# Antibody mutations against a DUF3244 domain-containing protein

The target is a DUF3244 domain-containing protein from Muribaculaceae.

Target sequence: MKHFLCAIMMIFSLALFAKEKPINVEQSKEQQTIVDRSLGYSPYVTIDDNDVLRVYGEYSDNVTVVVFKNNNMVWSGYPSSTNNQCQEFTVTGLTKGINYTLYLNIDETTYIGNFVK

Starting antibody Fv, numbered sequentially along each chain: VH: EVQLVQSGAEVKKPGESLKISCKGSGYPLYIHLVGWVRQMPGKGLEWMGMIFQLASKIYYSEKFKVQVTISADKSISTAYLQWSSLKASDTAMYYCARIATAYSTGFLYWGQGTLVTVSS VL: DIVMTQTPLSLSVTPGQPASISCRSSQSVEDSDGDNYLHWYLQKPGQSPQLLIYEASNRASGVPDRFSGSGSGTDFTLKISRVEAEDVGVYYCMQTFEIPRTFGQGTKVEIK

A model of the two together, with the target as the first chain:
């Protein structure tokens, strides 16, 4: 009950206060394995209008984010805030209307996605 | 601040192998682009290649692609440049460099350089 | 590969006088968003290169305001408003628009 209600409240918070947009991420094909149990389970990732990137799912001490514009890295870092539901990254240097590539590393697994600010 | 510390100067003979290192202190290298730059005696800077270990991506200048191997070891925050068979023309200063997050497109942090001398 | 051409290749300057270095690329290093992937470095005698200007016109941290960069597309300029003794060395432009990255040939700046 409490976990179900927290999940519902978190979804509402995402919709009500910060316009979060999901970032579809896939495991890096250089790291994909046929028998990996994490295959088919990508983390849920969003970015809001204030450039706060949120990674939802099971907590890890080893989460990093790198953001590219084309062939050039524009941001990298560690979580600025963490709770039981997500780990947050306050990204800087993003320009509205620009397409970026996200690299998300969780423990030993790298996920890749694209988003437009 | 960030330091890149390279392995010491090398004196080698033609045909020998060599692996030089670039160790990052104060932060992990694997989340950054780490490049290698050659400077032959009295000459300009030449970009050899770079590694983005987090995504398992290694990029080479075509000139160097078959002559050197770029690699890294995440556990000790170290990048490597390696030759299987040195030539006298490989005599040069070799720099590692990485970008700064705030200066995402340029190399801000440079190693002190590794002088490689290859002579009979 | 993008060829970067610097002029002049050597420059002798009276202390306190301005200096200007040109860098021309064989193709545009400006993306569709208007960002120019052109950077300037100084290599002082016996030292590693140091970043001066990133993305054509932005000074790196700690770089004096007598250094300025300008230009877009294929033509870029580094200016030193008043050359000082510590500015002696070789200046390089570099593009990061594409892979491989490429440097200009270098411009040696000396004091008269």
């Amino acid at each position: 009950m409490k976990h179900f209600l927290c999940a519902i409240m978190m979804i509402f918070s995402l919709a009500l206060f910060a316009k979060e947009k999901p970032i579809n991420v896939e495991q890096s094909k250089e790291q994909q394995t046929i028998v990996d149990r994490s295959l088919g389970y990508s983390p849920y990732v969003t970015i809001d209008d204030n450039d706060v990137l949120r990674v939802y799912g099971e907590y890890s001490d080893n989460v990093t984010v790198v953001v590219f514009k084309n062939n050039n890295m524009v941001w990298s870092g560690y979580p600025s805030s963490t709770n039981n539901q997500c780990q947050e990254f306050t990204v800087t240097g993003l320009t509205k209307g620009i397409n970026y590539t996200l690299y998300l590393n969780i423990d030993e697994t790298t996920y890749i996605g694209n988003f437009v600010k | 601040e960030v330091q890149l510390v390279q392995s010491g100067a090398e004196v080698k003979k033609p045909g020998e192998s060599l692996k030089i290192s670039c160790k990052g202190s104060g932060y992990p290298l694997y989340i950054h682009l780490v490049g290698w730059v050659r400077q032959m005696p009295g000459k300009g800077l030449e970009w050899m290649g770079m590694i983005f270990q987090l995504a398992s991506k290694i990029y080479y200048s075509e000139k160097f692609k078959v002559q050197v191997t770029i690699s890294a070891d995440k556990s000790i925050s170290t990048a490597y440049l390696q030759w299987s068979s040195l030539k006298a023309s490989d005599t040069a200063m070799y720099y590692c460099a990485r970008i700064a997050t705030a200066y995402s497109t340029g190399f801000l942090y440079w190693g002190q350089g590794t002088l490689v001398t290859v002579s009979s | 590969d993008i060829v970067m051409t610097q002029t002049p290749l050597s420059l002798s300057v009276t202390p306190g006088q301005p200096a200007s270095i040109s860098c021309r690329s064989s193709q545009s290093v400006e993306d569709s968003d208007g960002d120019n992937y052109l950077h300037w470095y100084l290599q002082k005698p016996g030292q590693s290169p140091q970043l001066l200007i990133y993305e054509a016109s932005n000074r790196a941290s700690g770089v004096p305001d007598r250094f300025s960069g300008s230009g877009s597309g294929t033509d870029f300029t580094l200016k030193i408003s008043r050359v000082e003794a510590e500015d002696v060395g070789v200046y390089y432009c570099m593009q990061t628009f594409e892979i491989p990255r490429t440097f200009g040939q270098g411009t040696k700046v000396e004091i008269k």

All structures and outcomes here are computed, with each verdict resting on how a model scores a predicted interface and none on an experiment.

## Trial 1: heavy-chain I31M

What happens when heavy-chain I31M puts a longer, unbranched side chain in CDR-H1? The mutation is predicted to improve binding, and the variant becomes the current lead. Isoleucine only grazes target T64, V66, M73, S76 and Y78, whereas methionine settles against T64, S76, G77 and Y78. Its reach and flexibility probably suit this surface, at least with the present neighbours.

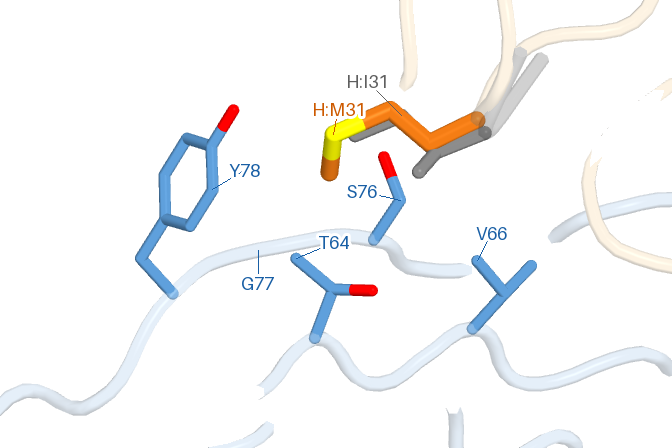
Heavy-chain I31M, with the old side chain gray, the new one orange and target T64, V66, S76, G77 and Y78 blue. In every panel, a dashed line is a polar contact in that particular model; the discussion ignores those that don't recur across predictions.

## Trial 2: heavy-chain Y103G and light-chain D33Y

How does the design fare when heavy-chain Y103G removes a tyrosine and light-chain D33Y adds one? It outperforms the current lead in silico, and both mutations are kept.

The heavy-chain tyrosine has no lasting contact with the target, and glycine just brushes target V74. In CDR-L1, the new tyrosine trades a salt bridge to target K69 for packing against that lysine, while still touching target I98. Elsewhere, heavy-chain T101 gains a backbone-to-backbone hydrogen bond with target S76, heavy-chain A102 meets target W75, and light-chain I99 leaves target N71. Glycine may let CDR-H3 settle closer, but the credit belongs to the pair.

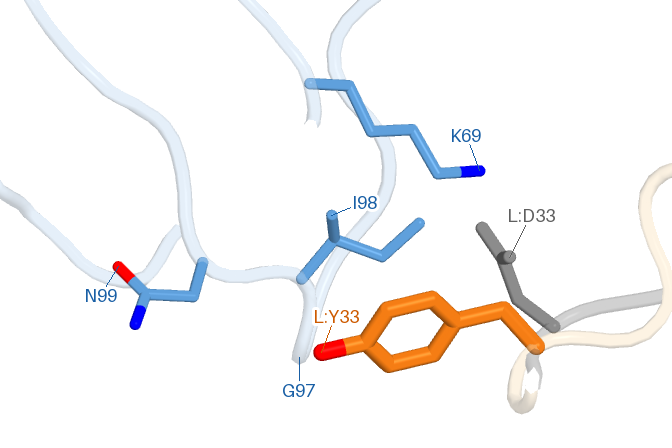
Light-chain D33Y beside target K69, G97, I98 and N99.

## Trial 3: heavy-chain L54P

What does a proline in CDR-H2, heavy-chain L54P, do? It is predicted to impair binding severely, so leucine stays. Leucine rests against target Y103, N105 and T110. Proline keeps the backbone hydrogen bond to T110 but loses the packing, presumably because its compact ring cannot reach as far.

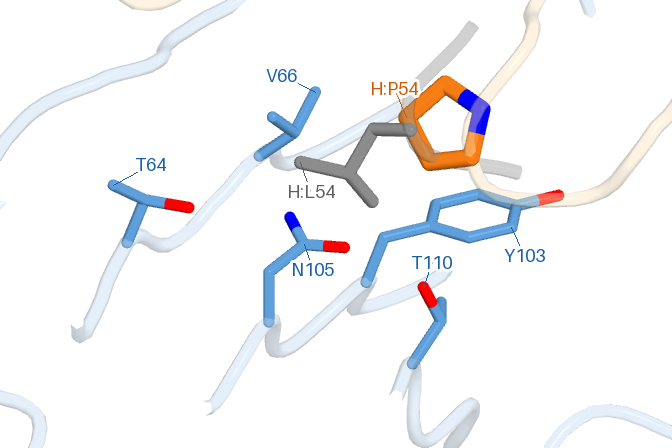
Heavy-chain L54P with target T64, V66, Y103, N105 and T110.

## Trial 4: heavy-chain T101S

Does removing a methyl group through heavy-chain T101S matter? The variant is superior by the score and becomes the current lead. Serine preserves the backbone pairing with target S76 and adds a side-chain hydrogen bond to it, perhaps because an unbranched residue orients its hydroxyl more freely. Heavy-chain S56 also gains contact with target E30, while heavy-chain A102 loses its packing against target W75.

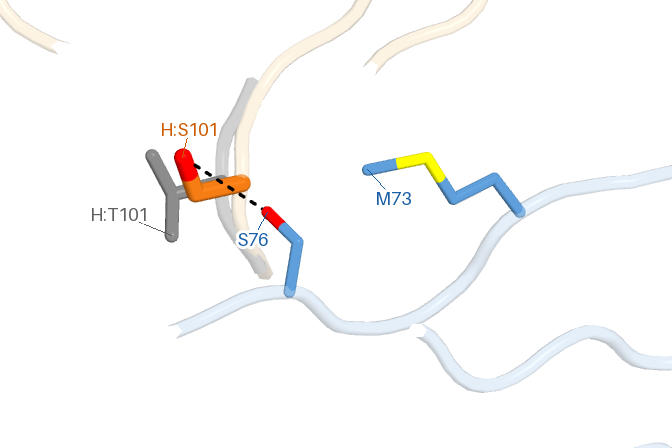
Heavy-chain T101S near target M73 and S76.

## Trial 5: heavy-chain M31L and L54Y

What comes of combining heavy-chain M31L and L54Y? By the model, this variant is far less likely to bind, and neither mutation is kept.

Leucine contacts target T64 and Y78 but lacks methionine's packing against S76 and G77. Tyrosine makes hydrogen bonds and packs around target T64, Y103 and N105, yet gives up T110. Heavy-chain Y30 and S101 also lose their side-chain bonds to target T64 and S76, respectively. The bulky ring may unsettle its neighbours, although either mutation could be responsible.

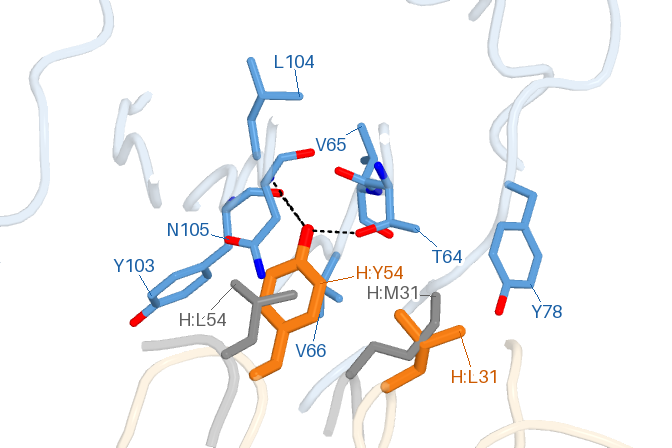
Heavy-chain L54Y and M31L among target T64, V66, Y78, Y103 and N105.

## Trial 6: heavy-chain S101V

What if heavy-chain S101V makes this CDR-H3 position nonpolar? The variant underperforms in silico and is set aside. Valine loses both the backbone and side-chain bonding to target S76 and only skims M73 through S76. Heavy-chain H32 loses its bond to that serine too, and heavy-chain Y27 parts from target Y78. Serine, threonine and valine together suggest that a small polar residue best supports the backbone pairing.

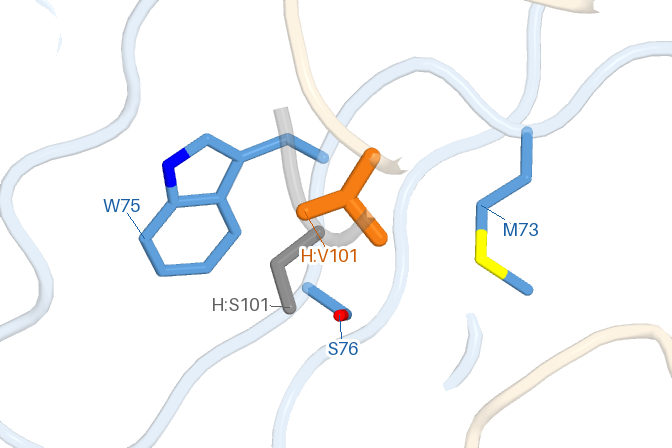
Heavy-chain S101V alongside target M73, W75 and S76.

## Trial 7: light-chain D35N

Light-chain D35N keeps the shape and removes the charge, so how does it compare? It is predicted to be very harmful, and aspartate stays. Aspartate forms a salt bridge with target K69, which neutral asparagine cannot do. That loss is a plausible cause, but the model cannot place this variant reliably, so its contacts are unknown.

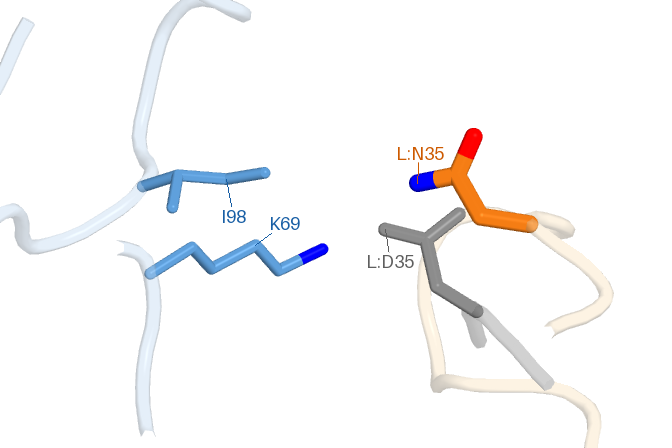
Light-chain D35N with target K69 and I98.

## Trial 8: light-chain F97V

What follows when light-chain F97V shrinks a CDR-L3 side chain? The mutation is predicted to be helpful and joins the current lead. Both residues bond to target N71 through their own backbone. Heavy-chain K74 gains a hydrogen bond to the backbone of target D107, but the local contacts do not explain the result.

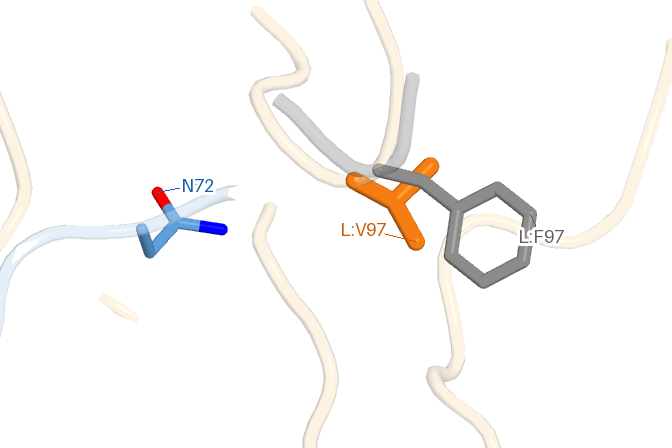
Light-chain F97V near target N72.

## Trial 9: light-chain Y33L

Can leucine stand in for the ring in light-chain Y33L? The variant is inferior by the score, so tyrosine remains. Leucine still touches target I98 but loses the packing against K69 and the hydrogen bond to the N99 backbone. A broad ring tipped with a hydroxyl seems better able to serve all these partners.

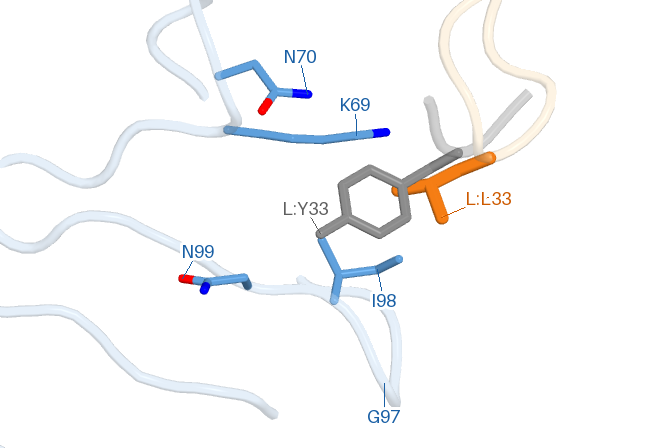
Light-chain Y33L beside target K69, N70, G97, I98 and N99.

## Trial 10: heavy-chain H32V, I99T and S104V

How do heavy-chain H32V, I99T and S104V fare together? They are predicted to improve binding, and all are carried forward.

V32 retains histidine's contact with target M73 but loses its bond to target S76. T99 touches target M73 more lightly than isoleucine does, and heavy-chain position 104 has no persistent contact either way. Heavy-chain Y27 gains hydrogen bonds to target S76 and G77, while heavy-chain K74 and S101 lose their side-chain bonds. A resettling of CDR-H1 may outweigh the losses, but no single mutation can be credited.

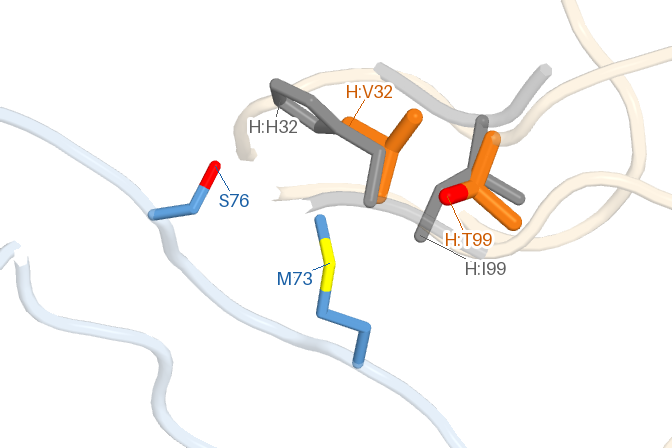
Heavy-chain H32V and I99T with target M73 and S76.

## Trial 11: heavy-chain L54H and light-chain S32N

What is the effect of heavy-chain L54H with light-chain S32N? The pair is about level by the score, and the current lead stands. Histidine keeps the backbone bond to target T110, adds bonds to T64 and N105, and packs across a patch including V66 and Y103. Asparagine bonds to target N70, which serine only grazes. However, heavy-chain Y30, V32 and S56 lose contact with target T64, M73 and E30, respectively, so gains and losses may cancel.

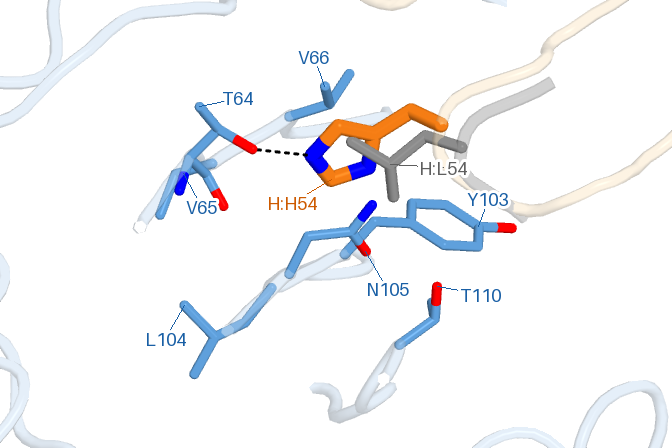
Heavy-chain L54H among target T64, V66, Y103, L104, N105 and T110.

## Trial 12: heavy-chain M31I

What happens when heavy-chain M31I restores the starting residue? The change is predicted to be harmless but brings no gain, so methionine stays. Isoleucine now packs against target T64, V66 and S76 and keeps a backbone bond to S76, though packing against G77 and Y78 is lost. Methionine's earlier advantage apparently depends on its surroundings, which have since changed.

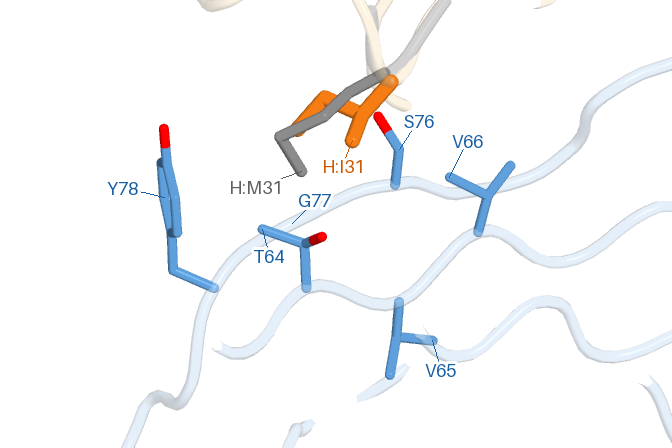
Heavy-chain M31I near target T64, V66, S76, G77 and Y78.

## Trial 13: heavy-chain Y27L, F52W and T105L

Where do heavy-chain Y27L, F52W and T105L take the design? It underperforms in silico by a wide margin, and none is kept. L27 exchanges tyrosine's hydrogen bonds to target S76 and G77 for contact with target Y78. W52 holds target F68 and Y103 but shifts from V66 to M73, and L105 sits more firmly against target N72. Heavy-chain Y30 loses its bond to target T64, and heavy-chain L54 its packing against target T110. Lost hydrogen bonds and a larger ring are both suspects, and this trial cannot separate the mutations.

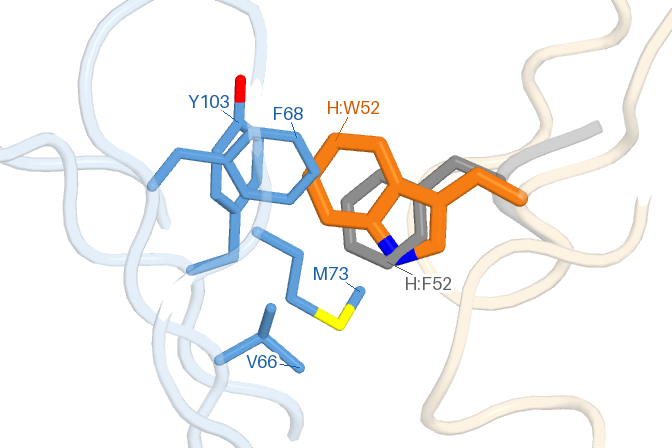
Heavy-chain F52W with target V66, F68, M73 and Y103.

## Trial 14: heavy-chain K57R

Does swapping positive side chains in heavy-chain K57R make a difference? By the model, the variant is about as likely to bind, and lysine stays. Arginine keeps the packing against target Y103, adds a hydrogen bond to it and forms a salt bridge with target E30. The contacts do not explain why these additions yield nothing, though salt bridges often barely repay the cost of shedding water.

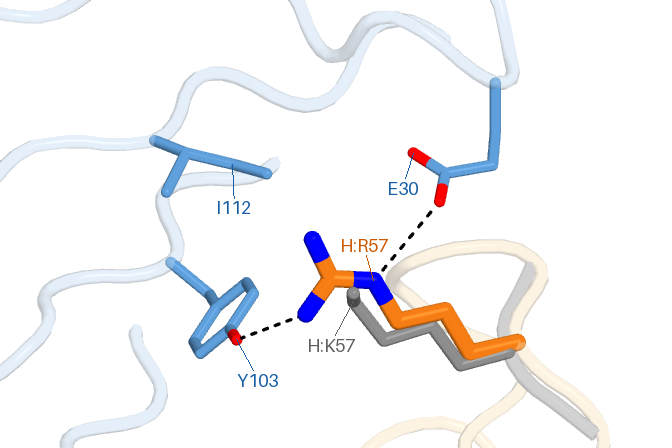
Heavy-chain K57R beside target E30, Y103 and I112.

## Trial 15: light-chain Y37S

What if light-chain Y37S removes a ring from CDR-L1? The variant performs about equally in silico and is not adopted. Tyrosine bonds to target K69 and leans on N72, whereas serine bonds to N72. Heavy-chain L33 gains contact with target M73 as heavy-chain S56 loses target E30. One set of contacts seems to substitute for the other.

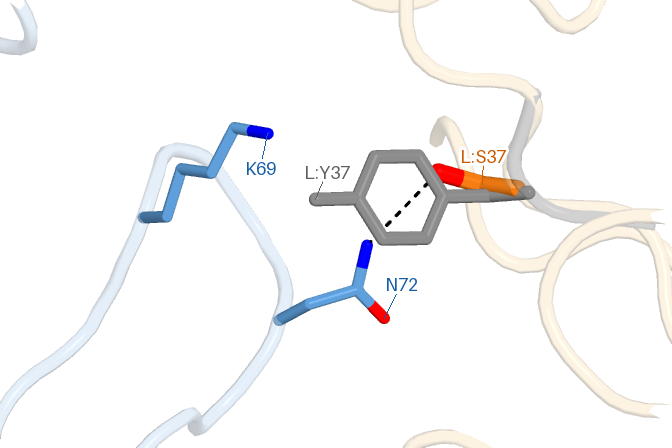
Light-chain Y37S with target K69 and N72.

## Trial 16: heavy-chain A102W

How does CDR-H3 respond to the bulk of heavy-chain A102W? The mutation is predicted to be neutral, so alanine remains. Both residues lie against target W75, and tryptophan finds no further partner. There appears to be room here, but little reward for filling it.

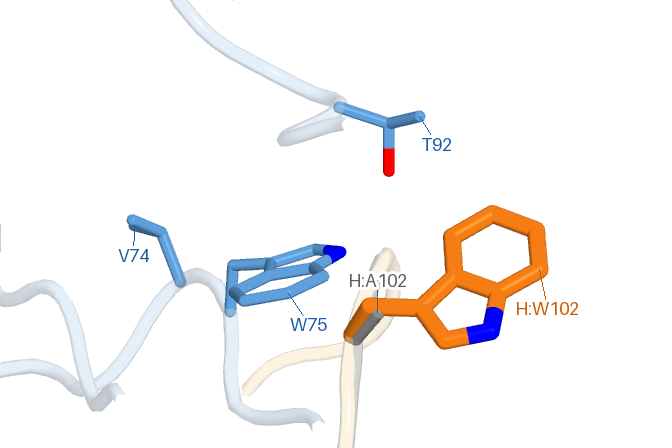
Heavy-chain A102W near target V74, W75 and T92.

## The final design and what the target wants

The best design is the one from trial 10, which far outperforms the start in silico and has a confidently predicted interface. It carries heavy-chain I31M, H32V, I99T, T101S, Y103G and S104V, with light-chain D33Y and F97V.

Final sequence: VH: EVQLVQSGAEVKKPGESLKISCKGSGYPLYMVLVGWVRQMPGKGLEWMGMIFQLASKIYYSEKFKVQVTISADKSISTAYLQWSSLKASDTAMYYCARTASAGVTGFLYWGQGTLVTVSS VL: DIVMTQTPLSLSVTPGQPASISCRSSQSVEDSYGDNYLHWYLQKPGQSPQLLIYEASNRASGVPDRFSGSGSGTDFTLKISRVEAEDVGVYYCMQTVEIPRTFGQGTKVEIK

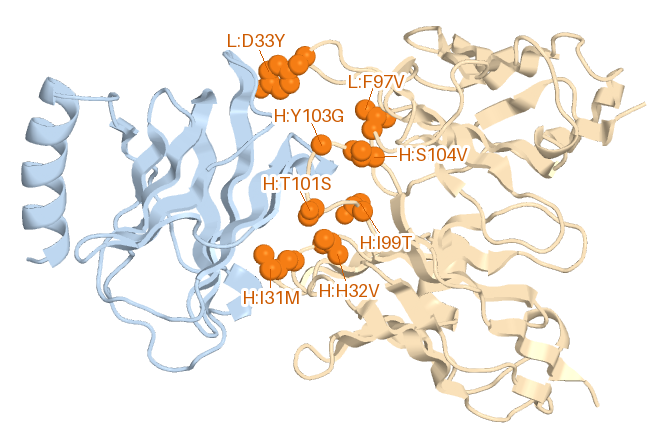
The whole final complex, with the target pale blue, the binder pale orange and side chains that differ from the start as orange spheres.

Around target S76, the predictions favor hydrogen bonding backed by nonpolar packing. That means a small polar residue, preferably serine, at heavy-chain 101, and methionine at heavy-chain 31, where isoleucine does as well in the final setting. Heavy-chain Y27 adds hydrogen bonds here, although it is never tested alone.

Over target V66, F68, Y103 and T110, the predictions favor packing by heavy-chain F52 and L54, with histidine at 54 tolerated in one pairing. Around target K69, they favor a negative charge at light-chain 35 and tyrosine at light-chain 33. Heavy-chain 57 and 102 and light-chain 37 accept the alternatives tried.

The predictions argue against proline at heavy-chain 54, valine at heavy-chain 101, leucine at light-chain 33 and neutralizing light-chain D35. They also disfavor the combinations containing heavy-chain L54Y or F52W. Overall, they favor preserving the packing, backbone pairing and charge pairing at these patches over simply adding contacts.